A binder for this site on the periplasmic divalent cation tolerance protein from Kerstersia has a mixed surface to deal with. A helix displays alanines and leucines alongside acidic side chains, with loops, a strand and the basic end of another helix nearby. Covering the greasy parts is favorable, but burying a charge without a partner is costly, so the problem is to do one without the other.

The target sequence: MTTLPPDCELLLSTFPDLALAQAVADELVLGGFAACVQIGAPVHSTYSWEGKLEHATEYPLQAKLSQAQRAGAIATIQRHHPYAVPEIICLPISAGLPAYLEWITACSTPAPAGPQA

The starting antibody Fv: VH: EVQLQESGPSLVKPSQTLSLTCSVTGDSVTGSIWSWIRKFPGNKLEYMGYILSSGGTSYHPSLKSRISITRDTSKNQYYLQLNSVTTEDTATYYCARFLLEYWGQGTSVTVSS VL: DIVLTQSPATLSVTPGDSVSLSCRASQSVGFSLHWYQQKSHESPRLLIKYASQLVSGIPSRFSGSGSGTDFTLSINSVETEDFGMYFCQQLDSSGFTFGGGTKLEIK

Backbone model:
């Protein structure tokens, strides 16, 4: 039996503002919660809310992070998110380029207090 | 309830550095993203920049060479420094939370010799 | 930068009139457009967020509509306390921008 897959995750969220998505992406990386965050082109969202069919333009956000940082990443997004119940979901990364997965883990390790503040 | 209050000089001479303080109560300066905005004579508003809860900063490109936003977490304050001011920096300066949902009262700054 | 153009620059009305204020963006901002009121010697006050969402505590005579590039703030039956400046504001990654404002004044 080979080694277990690394505990790396893909976090998915959406934001109504590009500037907010970018600020949260910066928070996640500078805070040591994610190795990499990508903000996609706007999507057209369709959903039911309070009994009404709703449509919105939203910016998708993807973050690569270690499982150890999942709770902190969720909390960071939730703190800055304008919705009462924002989309924040995590998917396990089952496999990938070993060097890339190692990089995710190295970047998603809690940084010491200091110059990053 | 979140409250912000600006403080600092009301008169600054050209070529000097403008330094303002924002005191935050009802929220933590490290728990949110905090901004500086100014309003020029003639009612034009300009977003100047912000400081992240992680300490990173982002600045309006026209100010990037002259502006610094910093904080002191022990005092729950964040600061604006604007270097090399001219009379065109005369404005009312506001601190605000990132999405501009909470604003300070504003402080009027005149740049004059 | 995204430019927000507000029109008209000044709107003179009698209390009780219904009015609409326009904000046009130079490129699409989706629904990321917010409206502020600023009375003399006061800080801006958020009225409408995300184009159409009325902020808690703001009178229901205020409403917002629009998306993309064209946005409207409507005041149904203007009251004397409504006179002042109105600004639209948007968010992008390179800088937040405000419109030039519309002054709502008594006729």
């Amino acid at each position: 039996m080979t080694t277990l897959p690394p505990d790396c995750e893909l976090l998915l969220s959406t934001f109504p503002d590009l500037a907010l998505a970018q600020a949260v992406a910066d928070e996640l990386v500078l805070g040591g919660f994610a190795a990499c965050v990508q903000i996609g082109a706007p999507v057209h969202s369709t959903y039911s809310w309070e009994g009404k069919l709703e449509h919105a333009t939203e910016y998708p956000l993807q973050a690569k992070l270690s499982q150890a940082q999942r709770a902190g990443a969720i909390a960071t997004i939730q703190r800055h998110h304008p919705y009462a119940v924002p989309e924040i979901i995590c998917l396990p990364i089952s496999a990938g380029l070993p060097a890339y997965l190692e990089w995710i883990t190295a970047c998603s390790t809690p940084a010491p207090a200091g110059p990053q503040a | 309830e979140v409250q912000l209050q600006e403080s600092g000089p009301s008169l600054v001479k050209p070529s000097q550095t403008l330094s303002l303080t924002c005191s935050v109560t009802g929220d933590s300066v490290t728990g949110s993203i905090w901004s500086w905005i100014r309003k020029f004579p003639g009612n034009k508003l300009e977003y100047m920049g912000y400081i992240l809860s992680s300490g990173g900063t982002s600045y309006h490109p026209s100010l990037k060479s002259r502006i610094s936003i910093t904080r002191d977490t022990s005092k729950n304050q964040y600061y604006l420094q604007l270097n090399s001011v001219t009379t065109e920096d005369t404005a009312t300066y506001y601190c605000a939370r990132f999405l501009l949902e909470y604003w300070g009262q504003g402080t009027s700054v005149t740049v004059s010799s | 930068d995204i430019v927000l153009t507000q029109s008209p620059a000044t709107l003179s009305v009698t209390p009780g009139d219904s009015v609409s204020l326009s904000c046009r963006a130079s490129q699409s901002v989706g629904f990321s457009l917010h409206w502020y009121q600023q009375k003399s010697h006061e800080s801006p006050r958020l009225l409408i967020k995300y184009a159409s969402q009325l902020v808690s505590g703001i009178p229901s005579r205020f409403s917002g509509s629009g998306s993309g590039t064209d946005f409207t703030l409507s005041i149904n039956s203007v009251e004397t306390e409504d006179f002042g400046m109105y600004f639209c504001q948007q968010l992008d990654s390179s800088g937040f921008t405000f419109g030039g404002g519309t002054k709502l004044e008594i006729k």

HC and LC denote the antibody's heavy and light chains, each numbered sequentially and not by an antibody scheme. Each round mutates the parent, meaning the best design so far. All structures and binding effects here are computed; none has been measured.

## Round 1: LC 50

What does LC Y50L do? The tyrosine, in CDR-L2, lies against target P16, D17 and P82 and hydrogen-bonds to D17.

The mutation is predicted to weaken binding, and the parent stays. Leucine keeps P16 and reaches target Y83, while HC L99 picks up target L20 and P82. Nothing replaces the tyrosine's bond to D17, which is probably the main cost.

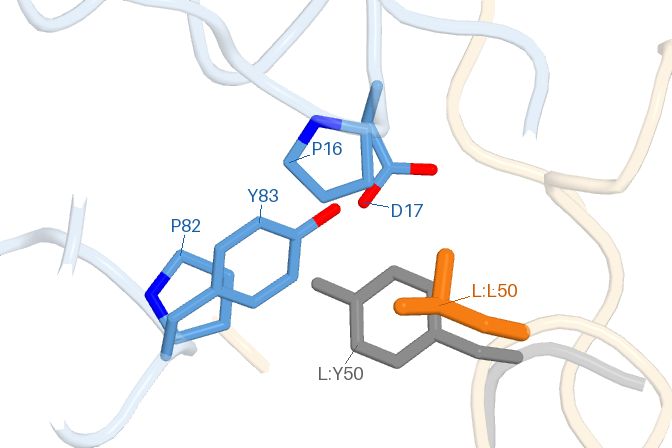
LC Y50L beside target P16, D17, P82 and Y83, with the old side chain gray, the new one orange and the target blue. The close-ups each come from a single predicted structure, whose polar contacts are dashed; the discussion ignores those that don't recur across predictions.

## Round 2: HC 31 and 54, LC 94

How does HC G31N + HC S54V + LC S94V fare? HC G31 grazes target R79 and H80. HC S54, in CDR-H2, touches target L30 and bonds to E27 through both backbone and side chain. LC S94 has no stable contact.

Together they are predicted to strengthen binding, and all three enter the new parent. HC V54 keeps the backbone bond and nestles against target E27, L30 and G31. HC N31 remains peripheral, and LC V94 brushes target Q22. Better nonpolar coverage of the helix is a plausible cause, though no mutation is tested alone.

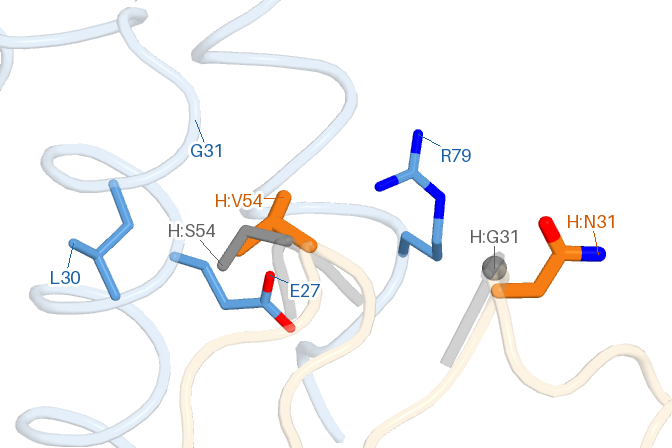
HC S54V and HC G31N with target E27, L30, G31 and R79.

## Round 3: HC 52, LC 92

What comes of HC L52V + LC D92V? HC L52 spans target A23, D26 and E27 along the helix. LC D92, in CDR-L3, rests against target Y59 and hydrogen-bonds to it.

This pair is expected to hurt badly and is dropped. HC V52 holds only E27, and LC V92 merely skims target L18, A19 and Y59. HC I33 loses E27, HC V54 loses its backbone bond, and LC S32 loosens against target D17. Valine may be too short at HC 52, but the LC mutation could contribute.

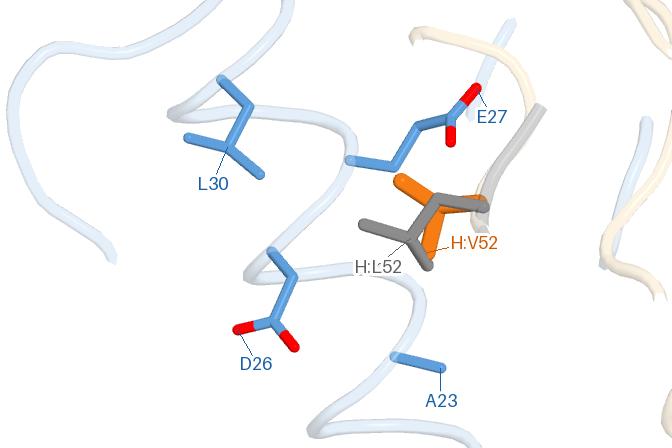
HC L52V with target A23, D26, E27 and L30.

## Round 4: HC 54 and 56

Where does HC V54A + HC G56N lead? The valine covers target E27, L30 and G31, while the glycine only just reaches L30.

Predicted binding weakens, so neither is kept. HC A54 retains just the backbone bond to E27. HC N56 meets L30 and HC N31 gains a backbone bond to target R79, but HC Y50 loses target A23 and LC L91 loses A19. The additions seem not to repay the lost nonpolar contact.

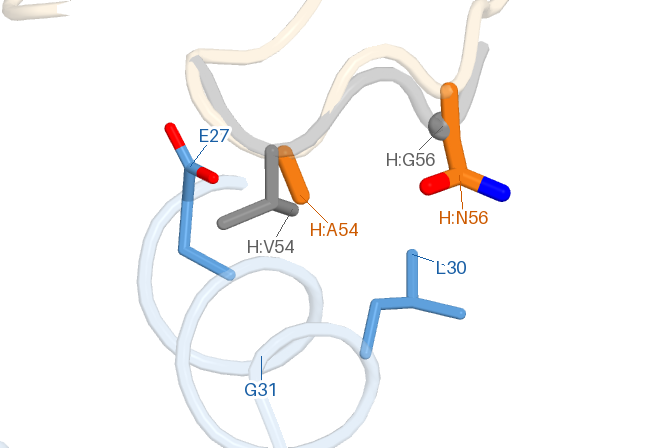
HC V54A and HC G56N with target E27, L30 and G31.

## Round 5: HC 53 and 98

What happens with HC S53L + HC F98G? The serine hydrogen-bonds to target E27 and H80. The phenylalanine, in CDR-H3, covers target L20 and A23.

Binding is predicted to weaken sharply, and the parent stands. The complex cannot be modelled with confidence, so there are no new contacts to read. Losing a hydroxyl beside an acid or a ring over a greasy patch could each be responsible.

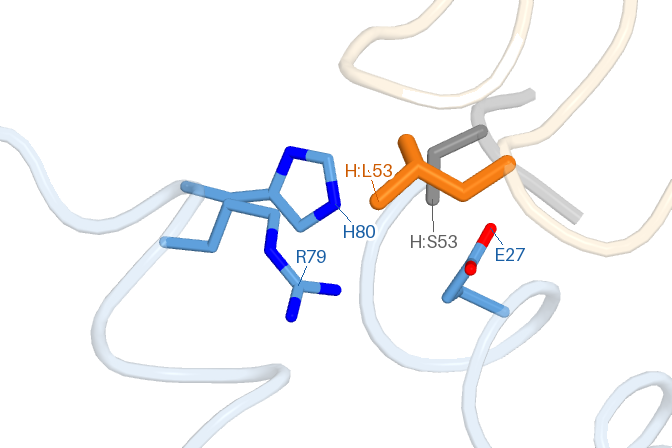
HC S53L with target E27, R79 and H80.

## Round 6: LC 91

What is the effect of LC L91S? This CDR-L3 leucine touches target D17 and A19, and its backbone bonds to that of A19.

Predicted binding is essentially unchanged, and leucine stays. Serine preserves the backbone bond and adds a hydrogen bond to D17, while LC S32 leaves D17 for the backbone of target P16. This looks like an even trade, with D17 changing partners.

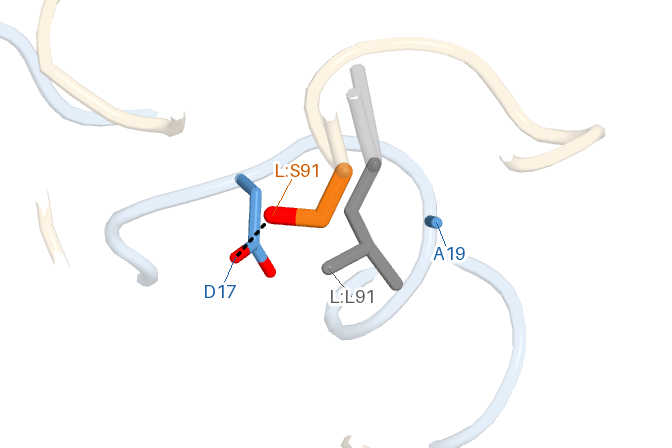
LC L91S with target D17 and A19.

## Round 7: LC 92

How does LC D92A compare with the parent? The aspartate leans on target Y59 and accepts a hydrogen bond from it.

The mutation is expected to help, and it joins the parent. Alanine only brushes target L18 and Y59, and LC S32 sits less snugly against target D17, but LC L91 gains a backbone bond to L18. Shedding a partly buried charge may be worth more than the Y59 bond, and a small side chain may let the backbones approach.

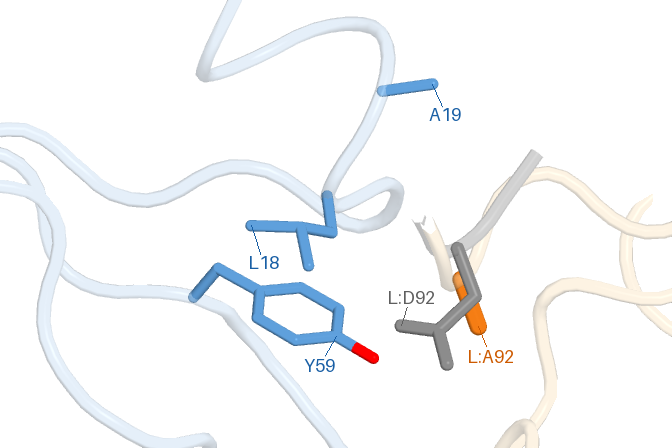
LC D92A with target L18, A19 and Y59.

## Round 8: HC 53, LC 30 and 91

What follows from HC S53D + LC G30S + LC L91F? HC S53 bonds to target E27, and LC G30 grazes target T57. LC L91 touches target D17 and A19 and pairs with the backbone of L18 and A19.

The set is expected to hurt greatly and is discarded. HC D53 forms a salt bridge with target R79 and a bond to H80, but sits beside the like-charged E27. LC F91 keeps only D17, and LC S30 stays marginal. HC F98 also loses A19, and LC F31 loses target A56. Repulsion and lost backbone pairing are both suspects.

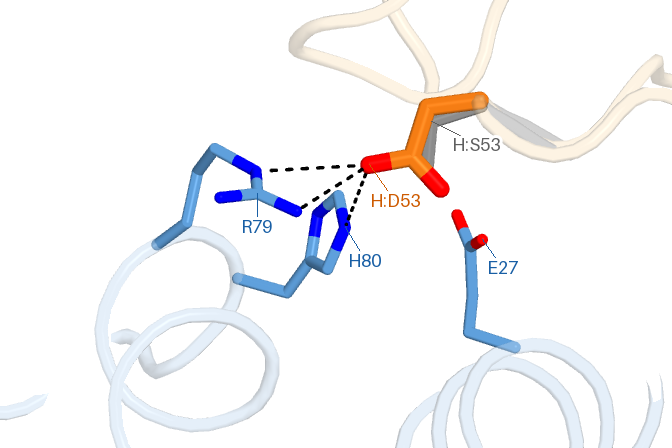
HC S53D with target E27, R79 and H80.

## Round 9: LC 31 and 96

What does LC F31Q + LC F96I bring? The CDR-L1 phenylalanine lies on target A56, in a strand, and the CDR-L3 one lies on target A19.

The pair is predicted to strengthen binding and becomes part of the parent. LC Q31 hydrogen-bonds to the backbone of target T57, while LC I96 still covers A19. An exposed strand backbone may suit an amide better than a ring, although the isoleucine could share the credit.

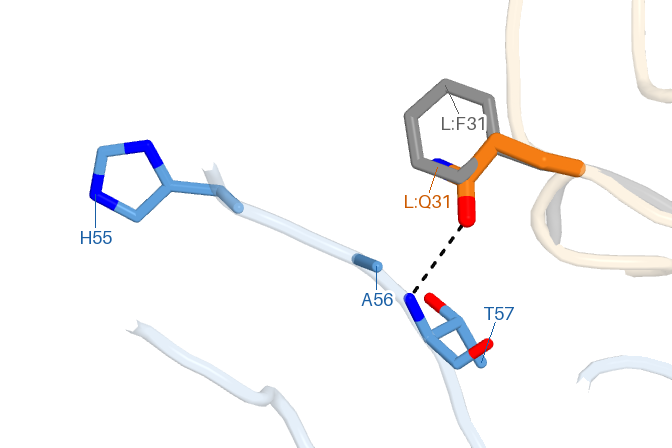
LC F31Q with target H55, A56 and T57.

## Round 10: LC 29

Does LC V29I matter? This CDR-L1 valine makes no lasting contact with the target.

Computed binding hardly moves, so valine remains. Isoleucine makes no lasting contact either, and the loop presumably absorbs the extra carbon.

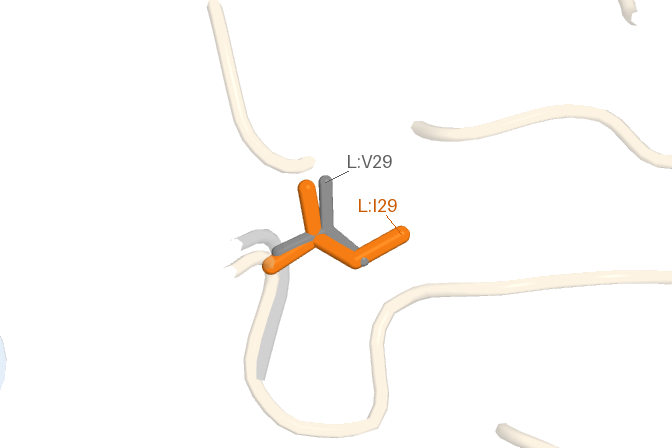
LC V29I, with no target residue near enough to draw.

## Round 11: HC 54, LC 93

How about HC V54N + LC S93L? HC V54 covers target E27, L30 and G31 and bonds to E27 through its backbone. LC S93 skims target L18 and A19.

A large weakening of binding is predicted, and both are left behind. HC N54 bonds to the backbone of E27 but gives up the valine's coverage, and LC L93 engages no more than serine did. As in round 4, the evidence leans toward valine at HC 54, without isolating it.

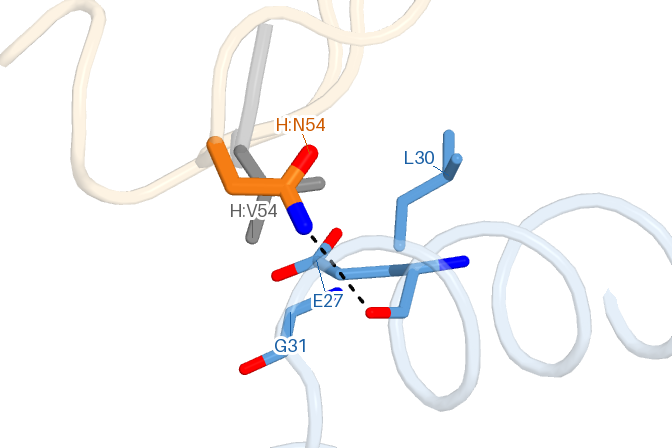
HC V54N with target E27, L30 and G31.

## Round 12: LC 30, 32 and 96

What results from LC G30L + LC S32V + LC I96F? LC G30 grazes target T57, LC S32 hydrogen-bonds to target D17, and LC I96 covers target A19.

These are expected to hurt severely, so the parent is retained. LC L30 reaches target P42 and LC F96 keeps A19, but LC V32 presses on D17 with no way to bond to it. LC L91 also loses its backbone bond to target L18. Replacing an acid's polar partner with hydrocarbon likely explains part of the loss.

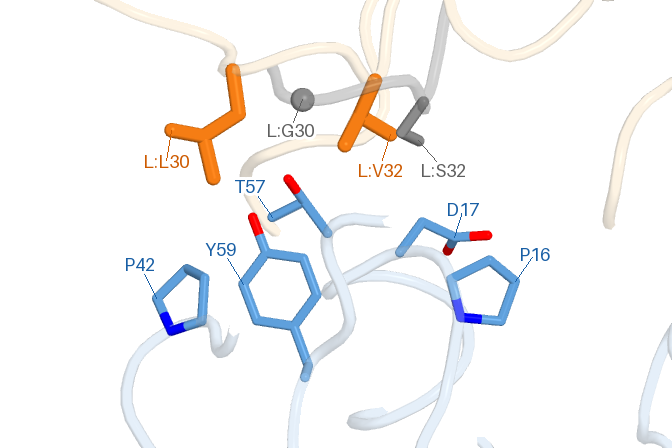
LC S32V and LC G30L with target P16, D17, P42, T57 and Y59.

## Round 13: LC 96

What changes with LC I96M? The isoleucine sits against target A19.

The mutation is expected to make little difference, and isoleucine stays. Methionine covers the same alanine, suggesting some freedom in the shape of this nonpolar side chain.

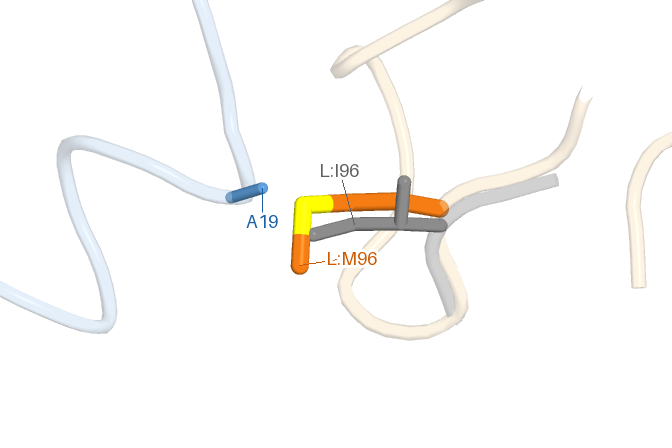
LC I96M with target A19.

## Round 14: HC 50 and 53

How does HC Y50R + HC S53D play out? In CDR-H2, the tyrosine rests on target A23 and the serine bonds to target E27.

The two are predicted to weaken binding and are not adopted. HC R50 keeps A23 and forms a salt bridge with target D26. HC D53 again engages target R79 and H80 while crowding E27. HC L99 gains target L20, but HC I33, V54 and F98 lose target E27, G31 and A23 respectively. The salt bridges apparently cannot offset repulsion and a looser fit.

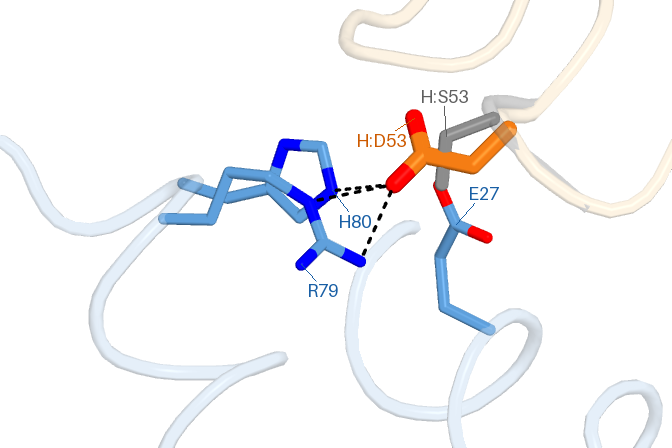
HC S53D with target E27, R79 and H80.

## Round 15: HC 99, LC 92 and 96

What do we get from HC L99N + LC A92V + LC I96Q? HC L99 lightly touches target D17, L20 and P82. LC A92 brushes target L18 and Y59, and LC I96 covers target A19.

The combination is expected to hurt, leaving the parent in place. HC N99 drifts out of contact, while LC V92 and Q96 meet the same residues as before. LC S32 touches D17 but no longer bonds to it, LC L91 loses A19, and LC V94 loses target Q22. The loops appear to shift, though the contacts do not reveal which mutation is responsible.

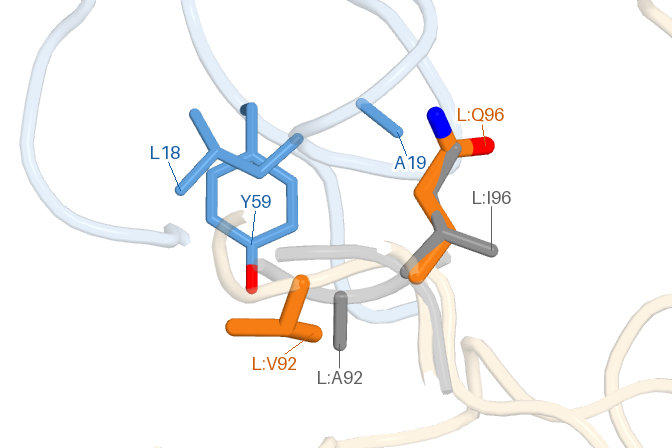
LC A92V and LC I96Q with target L18, A19 and Y59.

## Round 16: HC 33, LC 91

What is the result of HC I33V + LC L91W? HC I33, in CDR-H1, lies against target E27 and H80. LC L91 touches target D17 and A19 and bonds to the backbone of L18 and A19.

Predicted binding weakens markedly, and neither mutation is kept. HC V33 only just reaches its former partners. LC W91 preserves the leucine's contacts, HC L99 gains target L20, and LC A92 gains a backbone bond to target Y59, but HC F98 loses A19. A gap at HC 33 or crowding by tryptophan could contribute, though the contacts hardly explain so large a drop.

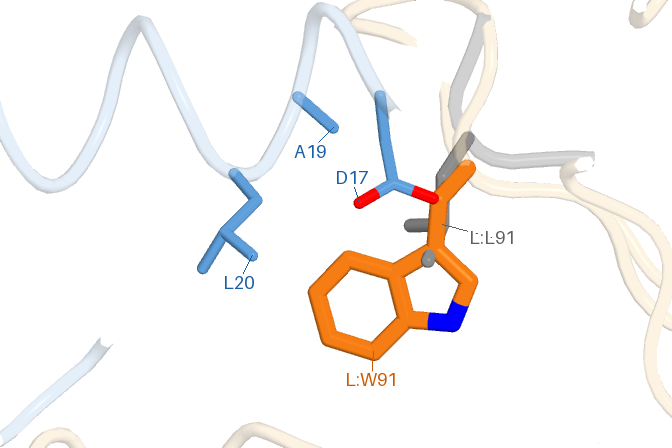
LC L91W with target D17, A19 and L20.

## The design and its target

The best design is the parent from round 9: VH: EVQLQESGPSLVKPSQTLSLTCSVTGDSVTNSIWSWIRKFPGNKLEYMGYILSVGGTSYHPSLKSRISITRDTSKNQYYLQLNSVTTEDTATYYCARFLLEYWGQGTSVTVSS VL: DIVLTQSPATLSVTPGDSVSLSCRASQSVGQSLHWYQQKSHESPRLLIKYASQLVSGIPSRFSGSGSGTDFTLSINSVETEDFGMYFCQQLASVGITFGGGTKLEIK

It carries HC G31N + HC S54V + LC S94V + LC D92A + LC F31Q + LC F96I. Its interface is modelled confidently, and it is predicted to bind far more strongly than the start.

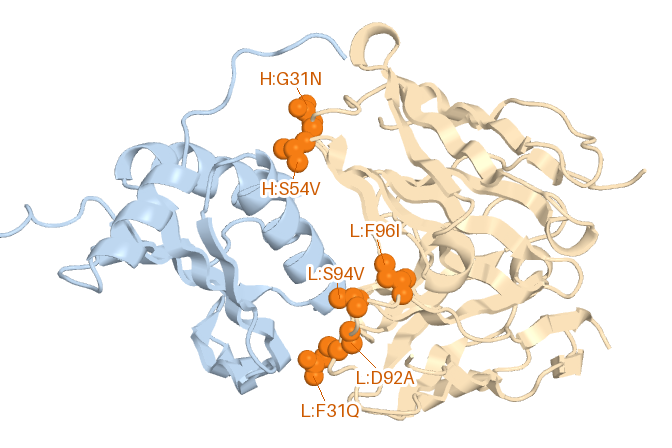
The final complex, with the target pale blue, the binder pale orange and side chains that differ from the start as orange spheres.

The predictions favor nonpolar coverage of the target helix: HC F98 over A19, L20 and A23, HC Y50 and L52 around A23, HC I33 at E27 and H80, and HC V54 at L30 and G31. At LC 96, isoleucine and methionine cover target A19 about equally well.

They also favor neutral hydrogen-bond donors for the acids, with HC S53 at target E27 and LC Y50 and S32 at D17. LC 91 pairs with the target backbone around A19 and tolerates leucine or serine. Alanine is preferred to aspartate at LC 92, and glutamine at LC 31 offers a bond to the backbone of target T57.

The clearest thing to avoid is trading LC Y50 for a side chain like leucine that cannot bond to target D17. Judging from combined mutations only, the predictions also discourage an acid at HC 53, an aromatic at LC 91, valine at LC 32, and shrinking the nonpolar side chains at HC 33, 52, 54 and 98.